The target was a HicB-like antitoxin domain-containing protein from a toxin-antitoxin system.

Target sequence: MLFTIGIETPTNENEAYGITVPALFTEEYSCFSAADTLEEIPTQVTDAIHSILEMMFEDGIDINELQDKGYRHYQTQEDFNYCDTWLLLDVDISAYQGKRHRINISLPEYLIKRIDSRVASNPIYKDRSHFLAIASQKELRQ

Starting antibody Fv, numbered sequentially along each chain: VH: QVQLVQSGAEVKKPGASVKVSCKAFGYTFTDYYIHWVRQAPGQGLEWVGWIRPESGSTRYAQKFQGRVTMTRDTSISTAYMELSRLRSDDTAVYYCARRKSPRDIYYDSWGQGTMVTVSS VL: DIQMTQSPSSVSASVGDRVTIACQASQYIQIVLNWYQQRPGKAPQLLIYKATSLQSGVPSRFSGSGSGTDFTLTINSLQPEDFATYYCQQGVTSRATFGGGTKLEIK

Predicted starting complex, target first:
Amino acid sequence: MLFTIGIETPTNENEAYGITVPALFTEEYSCFSAADTLEEIPTQVTDAIHSILEMMFEDGIDINELQDKGYRHYQTQEDFNYCDTWLLLDVDISAYQGKRHRINISLPEYLIKRIDSRVASNPIYKDRSHFLAIASQKELRQ
Amino acid sequence: QVQLVQSGAEVKKPGASVKVSCKAFGYTFTDYYIHWVRQAPGQGLEWVGWIRPESGSTRYAQKFQGRVTMTRDTSISTAYMELSRLRSDDTAVYYCARRKSPRDIYYDSWGQGTMVTVSS
Amino acid sequence: DIQMTQSPSSVSASVGDRVTIACQASQYIQIVLNWYQQRPGKAPQLLIYKATSLQSGVPSRFSGSGSGTDFTLTINSLQPEDFATYYCQQGVTSRATFGGGTKLEIK
């Protein structure tokens, strides 16, 4: 899906690029991100979009009804007119248009034990599957 | 300039209902969401729900679903929260808070709070 | 729902100290993390929104950092008026969740 991306460019070396994805703003969600460099924008935006789509999927929202209205629409909206630059980004959303898939994987026992220990000791991780999803997404950003 | 003024403290018995008001000043009431957040004595902040004054649409935290009703009267710029079947663990300060816009899910203005005490 | 974990639960410090408060989210929340100050007997007040942006009227000794799941509030050169409880809050969903709070006590 093509997403319009609103950018607030930094005014000094201590500021990051501000990133907004207007198509993902609803009464229940917002989608903001940031990047330190131009080269990081696509990765940071993609991660933010996928995070919101995952939450929408868990909440039972039909994302097939999402619409991107384009920068000409958003640049006139009070909520988004602070953005000074507009980009288009094509993001694969097919994973969130269908059901979750259950898969079987094989990992070394040592690694499984370390993952389970981290999940038990750190409330950020819901379970083993959540840990693996976060770790996989982090690795794929590179 | 922006102010949210809440109704006064209330003492209720278990099983009763309470209705707290939140009157808005210094801005266009229908342009912003009103959230309700509570704080039990000595405890942290807990979200109760929100109302969109323009449409009257609402969303409630699941733990309050079926016991809370949020309404508004746009002619007097006032939001209301009614909590029914009160229990002792509903004793808390209840805050209303303004969410500036759909894109800004943070609360830039808070009411002074309304203490609701539920005691037998 | 997204769970927010603050640490420490309390801290004692002297005027002029640098204090750091951590907040962790149970899910990736991008940069949509807000900080509030609540003085005793008062309503919360917004300090920082979207991880790093200072609310109008907030002294520059307050700063925020972090993204994803790990966030930090820093108070440089602690002042007596900074005695309060601090809360983080995720704003990714309208079903807001708050951290448990960090009580800052001035020695």
């Amino acid at each position: 899906m093509l997403f319009t991306i609103g950018i607030e460019t930094p005014t000094n070396e201590n500021e990051a690029y501000g990133i907004t994805v207007p198509a993902l703003f609803t009464e229940e969600y917002s989608c903001f991100s940031a990047a330190d460099t131009l080269e990081e924008i696509p990765t940071q935006v993609t991660d933010a979009i996928h995070s919101i789509l995952e939450m929408m999927f868990e909440d039972g929202i039909d994302i097939n009804e999402l619409q991107d209205k384009g920068y000409r629409h958003y640049q006139t909206q009070e909520d988004f007119n602070y953005c000074d630059t507009w980009l288009l980004l094509d993001v694969d959303i097919s994973a969130y248009q269908g059901k979750r898939h259950r898969i079987n994987i094989s990992l070394p026992e040592y690694l499984i034990k370390r993952i389970d220990s981290r999940v038990a000791s750190n409330p950020i991780y819901k379970d083993r599957s959540h840990f693996l999803a976060i770790a996989s997404q982090k690795e794929l950003r590179q | 300039q922006v102010q949210l003024v809440q109704s006064g403290a209330e003492v209720k018995k278990p099983g009763a209902s309470v209705k707290v008001s939140c009157k808005a000043f210094g801005y266009t009431f229908t342009d912003y969401y009103i959230h309700w957040v509570r704080q039990a004595p000595g405890q942290g902040l807990e979200w109760v729900g929100w109302i969109r004054p323009e449409s009257g649409s609402t969303r409630y935290a699941q733990k309050f679903q079926g016991r809370v009703t949020m309404t508004r009267d746009t002619s007097i710029s006032t939001a209301y929260m009614e909590l029914s079947r009160l229990r002792s663990d509903d004793t808390a300060v209840y805050y209303c808070a303004r969410r500036k816009s759909p894109r800004d899910i943070y609360y830039d203005s808070w009411g002074q709070g309304t203490m609701v005490t539920v005691s037998s | 729902d997204i769970q927010m974990t603050q640490s420490p639960s309390s801290v004692s410090a002297s005027v002029g100290d640098r204090v750091t408060i951590a907040c962790q989210a149970s899910q990736y929340i991008q940069i949509v993390l807000n900080w509030y100050q609540q003085r005793p007997g008062k309503a919360p007040q917004l300090l920082i929104y979207k991880a790093t942006s200072l609310q109008s009227g907030v002294p520059s000794r307050f700063s925020g950092s972090g993204s994803g799941t790990d966030f930090t509030l820093t108070i440089n050169s602690l002042q007596p008026e900074d005695f309060a409880t601090y809360y983080c809050q995720q704003g990714v969903t309208s079903r807001a969740t708050f951290g448990g709070g960090t009580k800052l006590e001035i020695k």

All structures and changes in binding were computed, not measured.

The first candidate carried light-chain S94D in CDR-L3, where the serine lay against target E28 and shared a backbone hydrogen bond with it. When S94D went into the binder, predicted affinity fell, and the starting design remained the baseline. The variant could not be placed reliably on the target. Aspartate probably brought its negative charge too close to target E27 and E28.

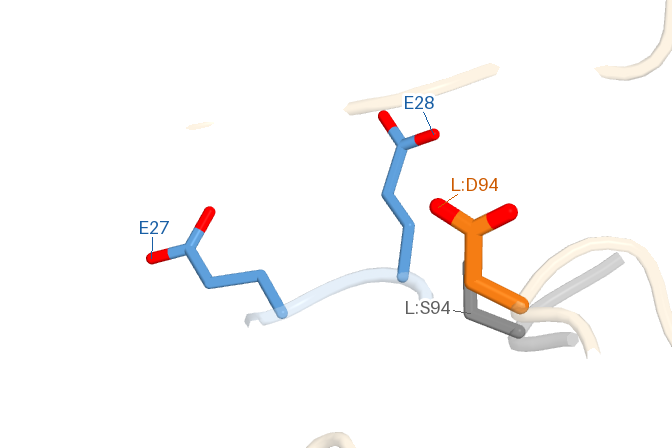
Light-chain S94D laid onto the baseline pose near target E27 and E28, with the old side chain gray, the new one orange and target residues blue. These views use one predicted model apiece and draw its polar contacts as dashes; the description keeps to bonds found in a majority of the models.

Heavy-chain R52L replaced a CDR-H2 arginine that formed a salt bridge with target E27. Relative to the baseline, it seemed to leave modelled complex formation unaffected, and it was not kept. Leucine only grazed E27, heavy-chain Y33 lost its hydrogen bond to that residue, and light-chain Q30 lost contact with target I52. The salt bridge apparently contributed little, as often happens when water competes for the charges.

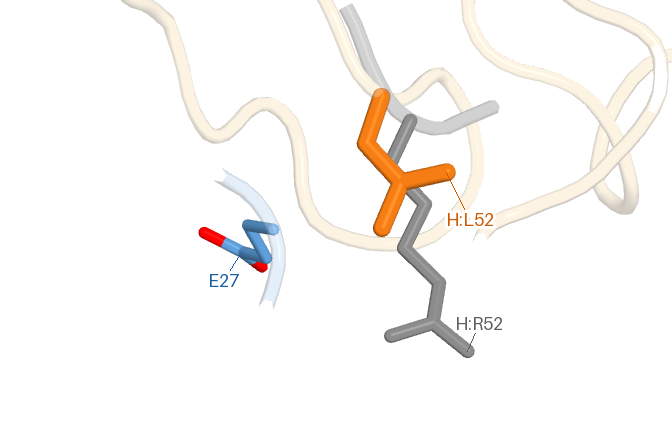
Heavy-chain R52L beside target E27.

Heavy-chain R52E reversed the charge of the same partner of target E27. The predicted binding verdict was neutral, and the baseline stood. Glutamate made no lasting contact with the target, so it may have stayed far enough away to avoid repulsion.

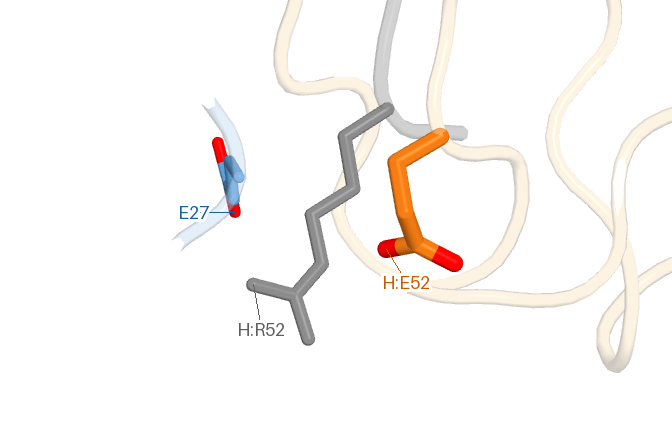
Heavy-chain R52E beside target E27.

Light-chain V92I enlarged a CDR-L3 valine that touched target M55 and made a backbone hydrogen bond with target S30. This binder was a weaker predicted hit than the baseline. No dependable pose emerged, but the extra carbon may have crowded the target helix bearing M55 and disturbed the backbone pairing.

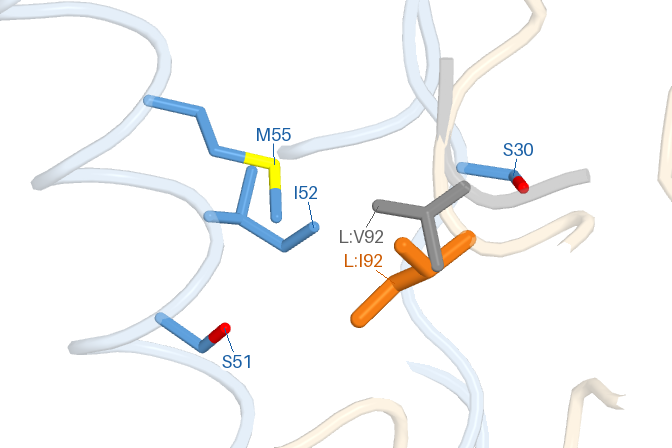
Light-chain V92I with target S30, S51, I52 and M55.

Light-chain I31M changed a CDR-L1 isoleucine that rested on the target strand at F32, S33 and A34. The variant's computed grip on the target loosened. Its position was uncertain, though a longer, more flexible methionine plausibly fitted the strand less snugly than isoleucine had.

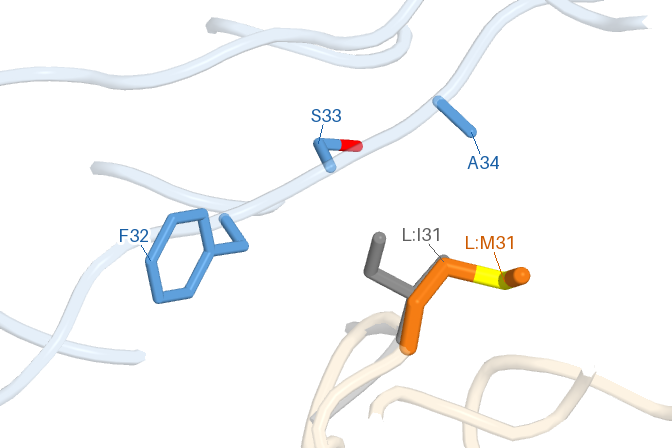
Light-chain I31M with target F32, S33 and A34.

Light-chain K50W put a large aromatic side chain in CDR-L2, where lysine leaned on target F32. With this edit applied, binding was expected to persist unchanged, and lysine was retained. Tryptophan also lay against F32, suggesting that the lysine's hydrocarbon stretch already supplied what this contact could offer.

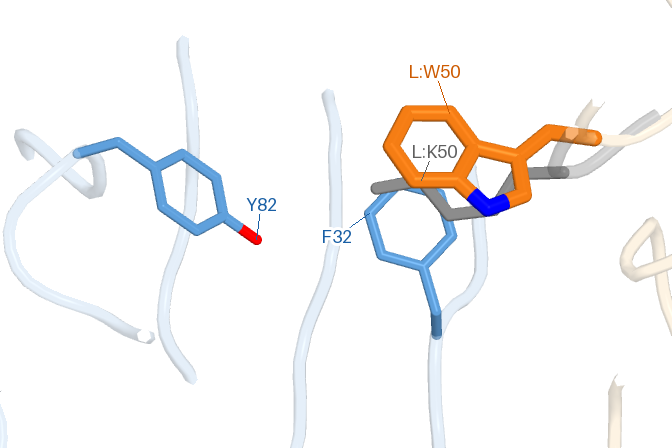
Light-chain K50W with target F32 and Y82.

Light-chain Q30Y replaced a CDR-L1 glutamine that sat against A48 and I52 on a target helix. Putting tyrosine there lowered predicted affinity. The new contacts could not be assigned with confidence, but the rigid ring may have been too bulky for the space glutamine occupied.

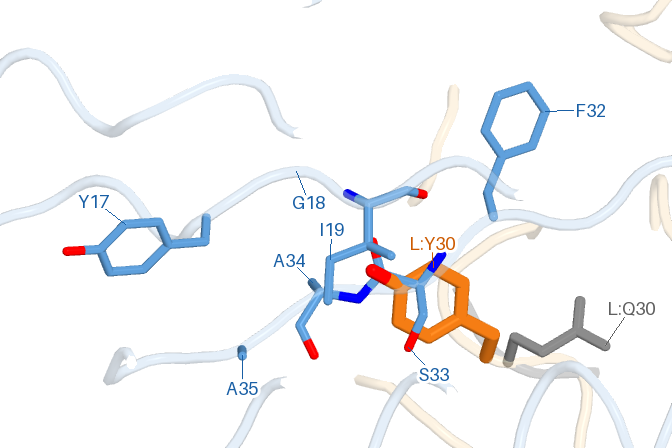
Light-chain Q30Y laid onto the baseline pose, with target Y17 to I19 and F32 to A35.

Heavy-chain P102T altered a CDR-H3 proline that only brushed target F25, T26, Y29 and S30. Compared with the baseline, computed complex formation appeared about the same, so the edit was set aside. Threonine touched and hydrogen-bonded to target D79, while heavy-chain D104 gained contact with target F32. The cost of stripping water from polar groups, or of freeing the loop, may have offset these additions.

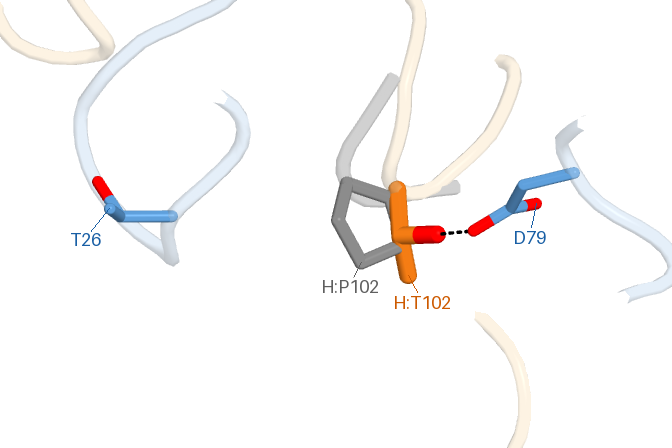
Heavy-chain P102T with target T26 and D79.

Light-chain I31L exchanged the isoleucine on target F32, S33 and A34 for its isomer. The verdict on predicted binding was unfavorable, and no trustworthy pose was found. Leucine and methionine both lack isoleucine's branch next to the backbone, so the two results suggested that shape mattered here beyond hydrophobicity alone.

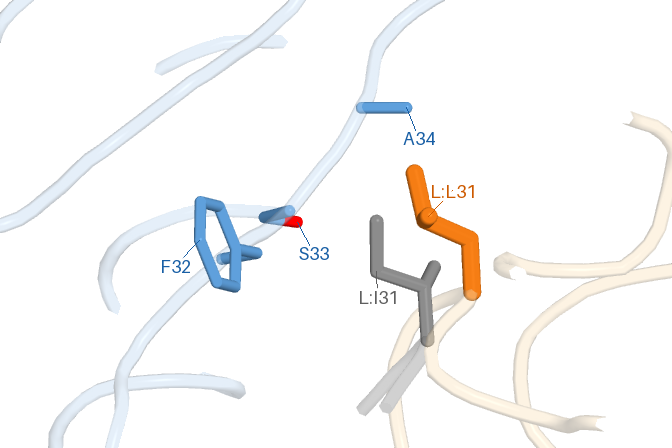
Light-chain I31L with target F32, S33 and A34.

Light-chain R95P removed the CDR-L3 arginine that formed salt bridges with target E28 and D59. The resulting binder was a far weaker predicted hit than the baseline. It had no well-defined placement on the target. Proline could not supply those charge pairs and may also have distorted the loop's backbone pairing, two effects this candidate could not separate.

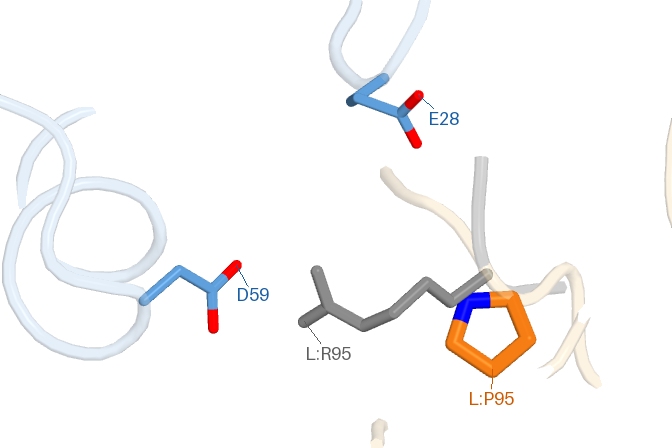
Light-chain R95P with target E28 and D59.

Heavy-chain S101F replaced a small CDR-H3 serine that scarcely reached target D79. The variant's modelled grip tightened greatly, and it became the baseline. Phenylalanine spread across the target loop at T26, E27, Y29 and S30, probably covering surface that serine had left open.

Neighboring contacts shifted too. Heavy-chain R59 settled against target E28 and heavy-chain P102 against target F25, while heavy-chain R103 left F25 and hydrogen-bonded to the backbone of target E78. Packing was lost between heavy-chain Y33 and target E27, and between light-chain Q30 and target I52. The gain may therefore have reflected both the ring itself and a reseating of the loops around it.

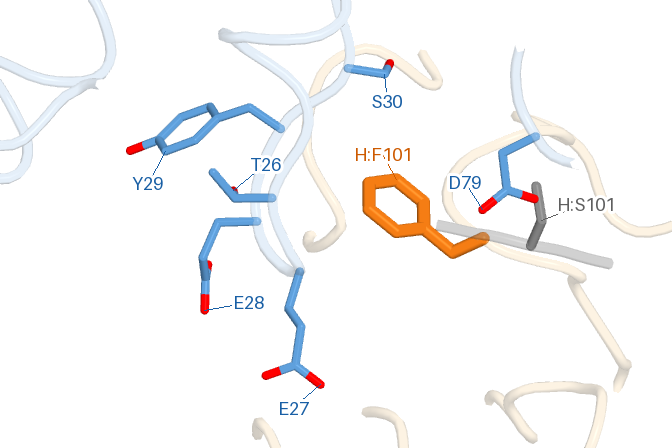
Heavy-chain S101F with target T26 to S30 and D79.

Heavy-chain I105P, made on the S101F baseline, changed a CDR-H3 isoleucine that touched target F32. With proline in place, binding was expected to strengthen, and the design carrying both edits became the baseline. Proline kept the F32 contact, while heavy-chain Y33 lost its hydrogen bond to target E27. These contacts did not explain the gain, though proline may have held CDR-H3 nearer its bound shape.

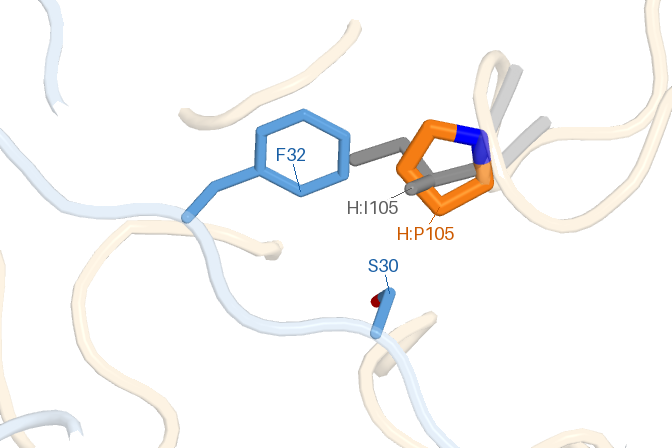
Heavy-chain I105P with target S30 and F32.

Light-chain V32A shortened a CDR-L1 valine that also rested on target F32. When it entered the binder, predicted affinity dropped below that of the baseline. Alanine had no consistent target contact, and light-chain R95 lost its salt bridge with target E28. A lone methyl group was probably too short to reach the aromatic ring.

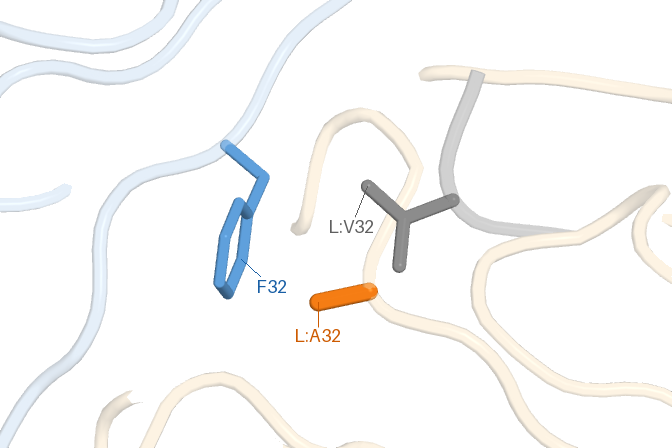
Light-chain V32A beside target F32.

Light-chain T93I replaced a CDR-L3 threonine lying against target Y29. Relative to the baseline, it seemed to make no clear difference to predicted complex formation, and it was not carried forward. Isoleucine still touched Y29, although light-chain S94 lost a hydrogen bond to target E28. Similar branching may have let either side chain serve.

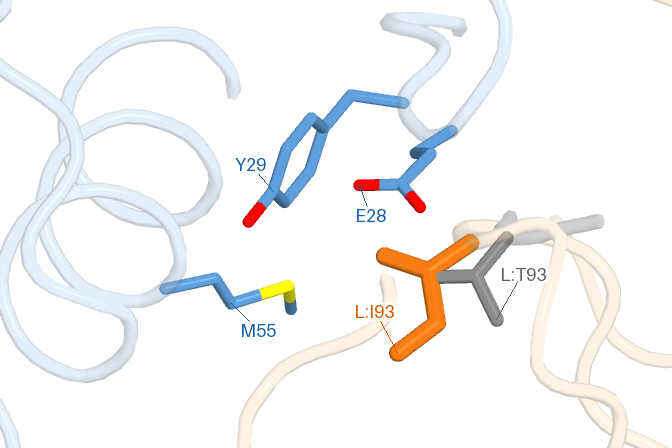
Light-chain T93I with target E28, Y29 and M55.

The best design overall carried heavy-chain S101F+I105P and was predicted to bind far better than the start, with a confidently modelled interface.

Final sequence: VH: QVQLVQSGAEVKKPGASVKVSCKAFGYTFTDYYIHWVRQAPGQGLEWVGWIRPESGSTRYAQKFQGRVTMTRDTSISTAYMELSRLRSDDTAVYYCARRKFPRDPYYDSWGQGTMVTVSS VL: DIQMTQSPSSVSASVGDRVTIACQASQYIQIVLNWYQQRPGKAPQLLIYKATSLQSGVPSRFSGSGSGTDFTLTINSLQPEDFATYYCQQGVTSRATFGGGTKLEIK

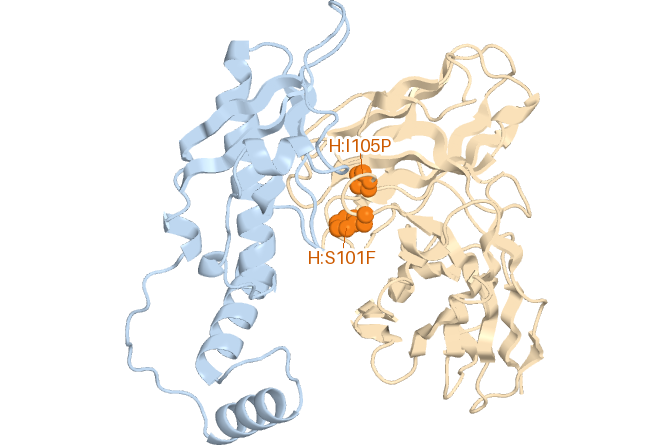
The whole final complex, with the target pale blue, the binder pale orange and the side chains of heavy-chain S101F+I105P as orange spheres.

The predictions favored a binder that covered the target loop from F25 to S30 and surrounded target F32. In the heavy chain, that meant an aromatic F101 on the loop and a rigid P105 against F32. In the light chain, they favored branched, closely fitting side chains: I31 on the target strand, V32 on target F32 and V92 on target M55. They also favored keeping light-chain R95 paired with target E28 and D59, and the small, uncharged light-chain S94 beside E28, within a CDR-L3 whose backbone bonded to the target loop.

The light-chain edits to avoid were an acid at 94, proline at 95, a bulky ring at 30, and even modest changes of size or shape at 31, 32 and 92. Heavy-chain 52 and 102 and light-chain 50 and 93 tolerated the replacements tried, but offered no predicted gain in binding.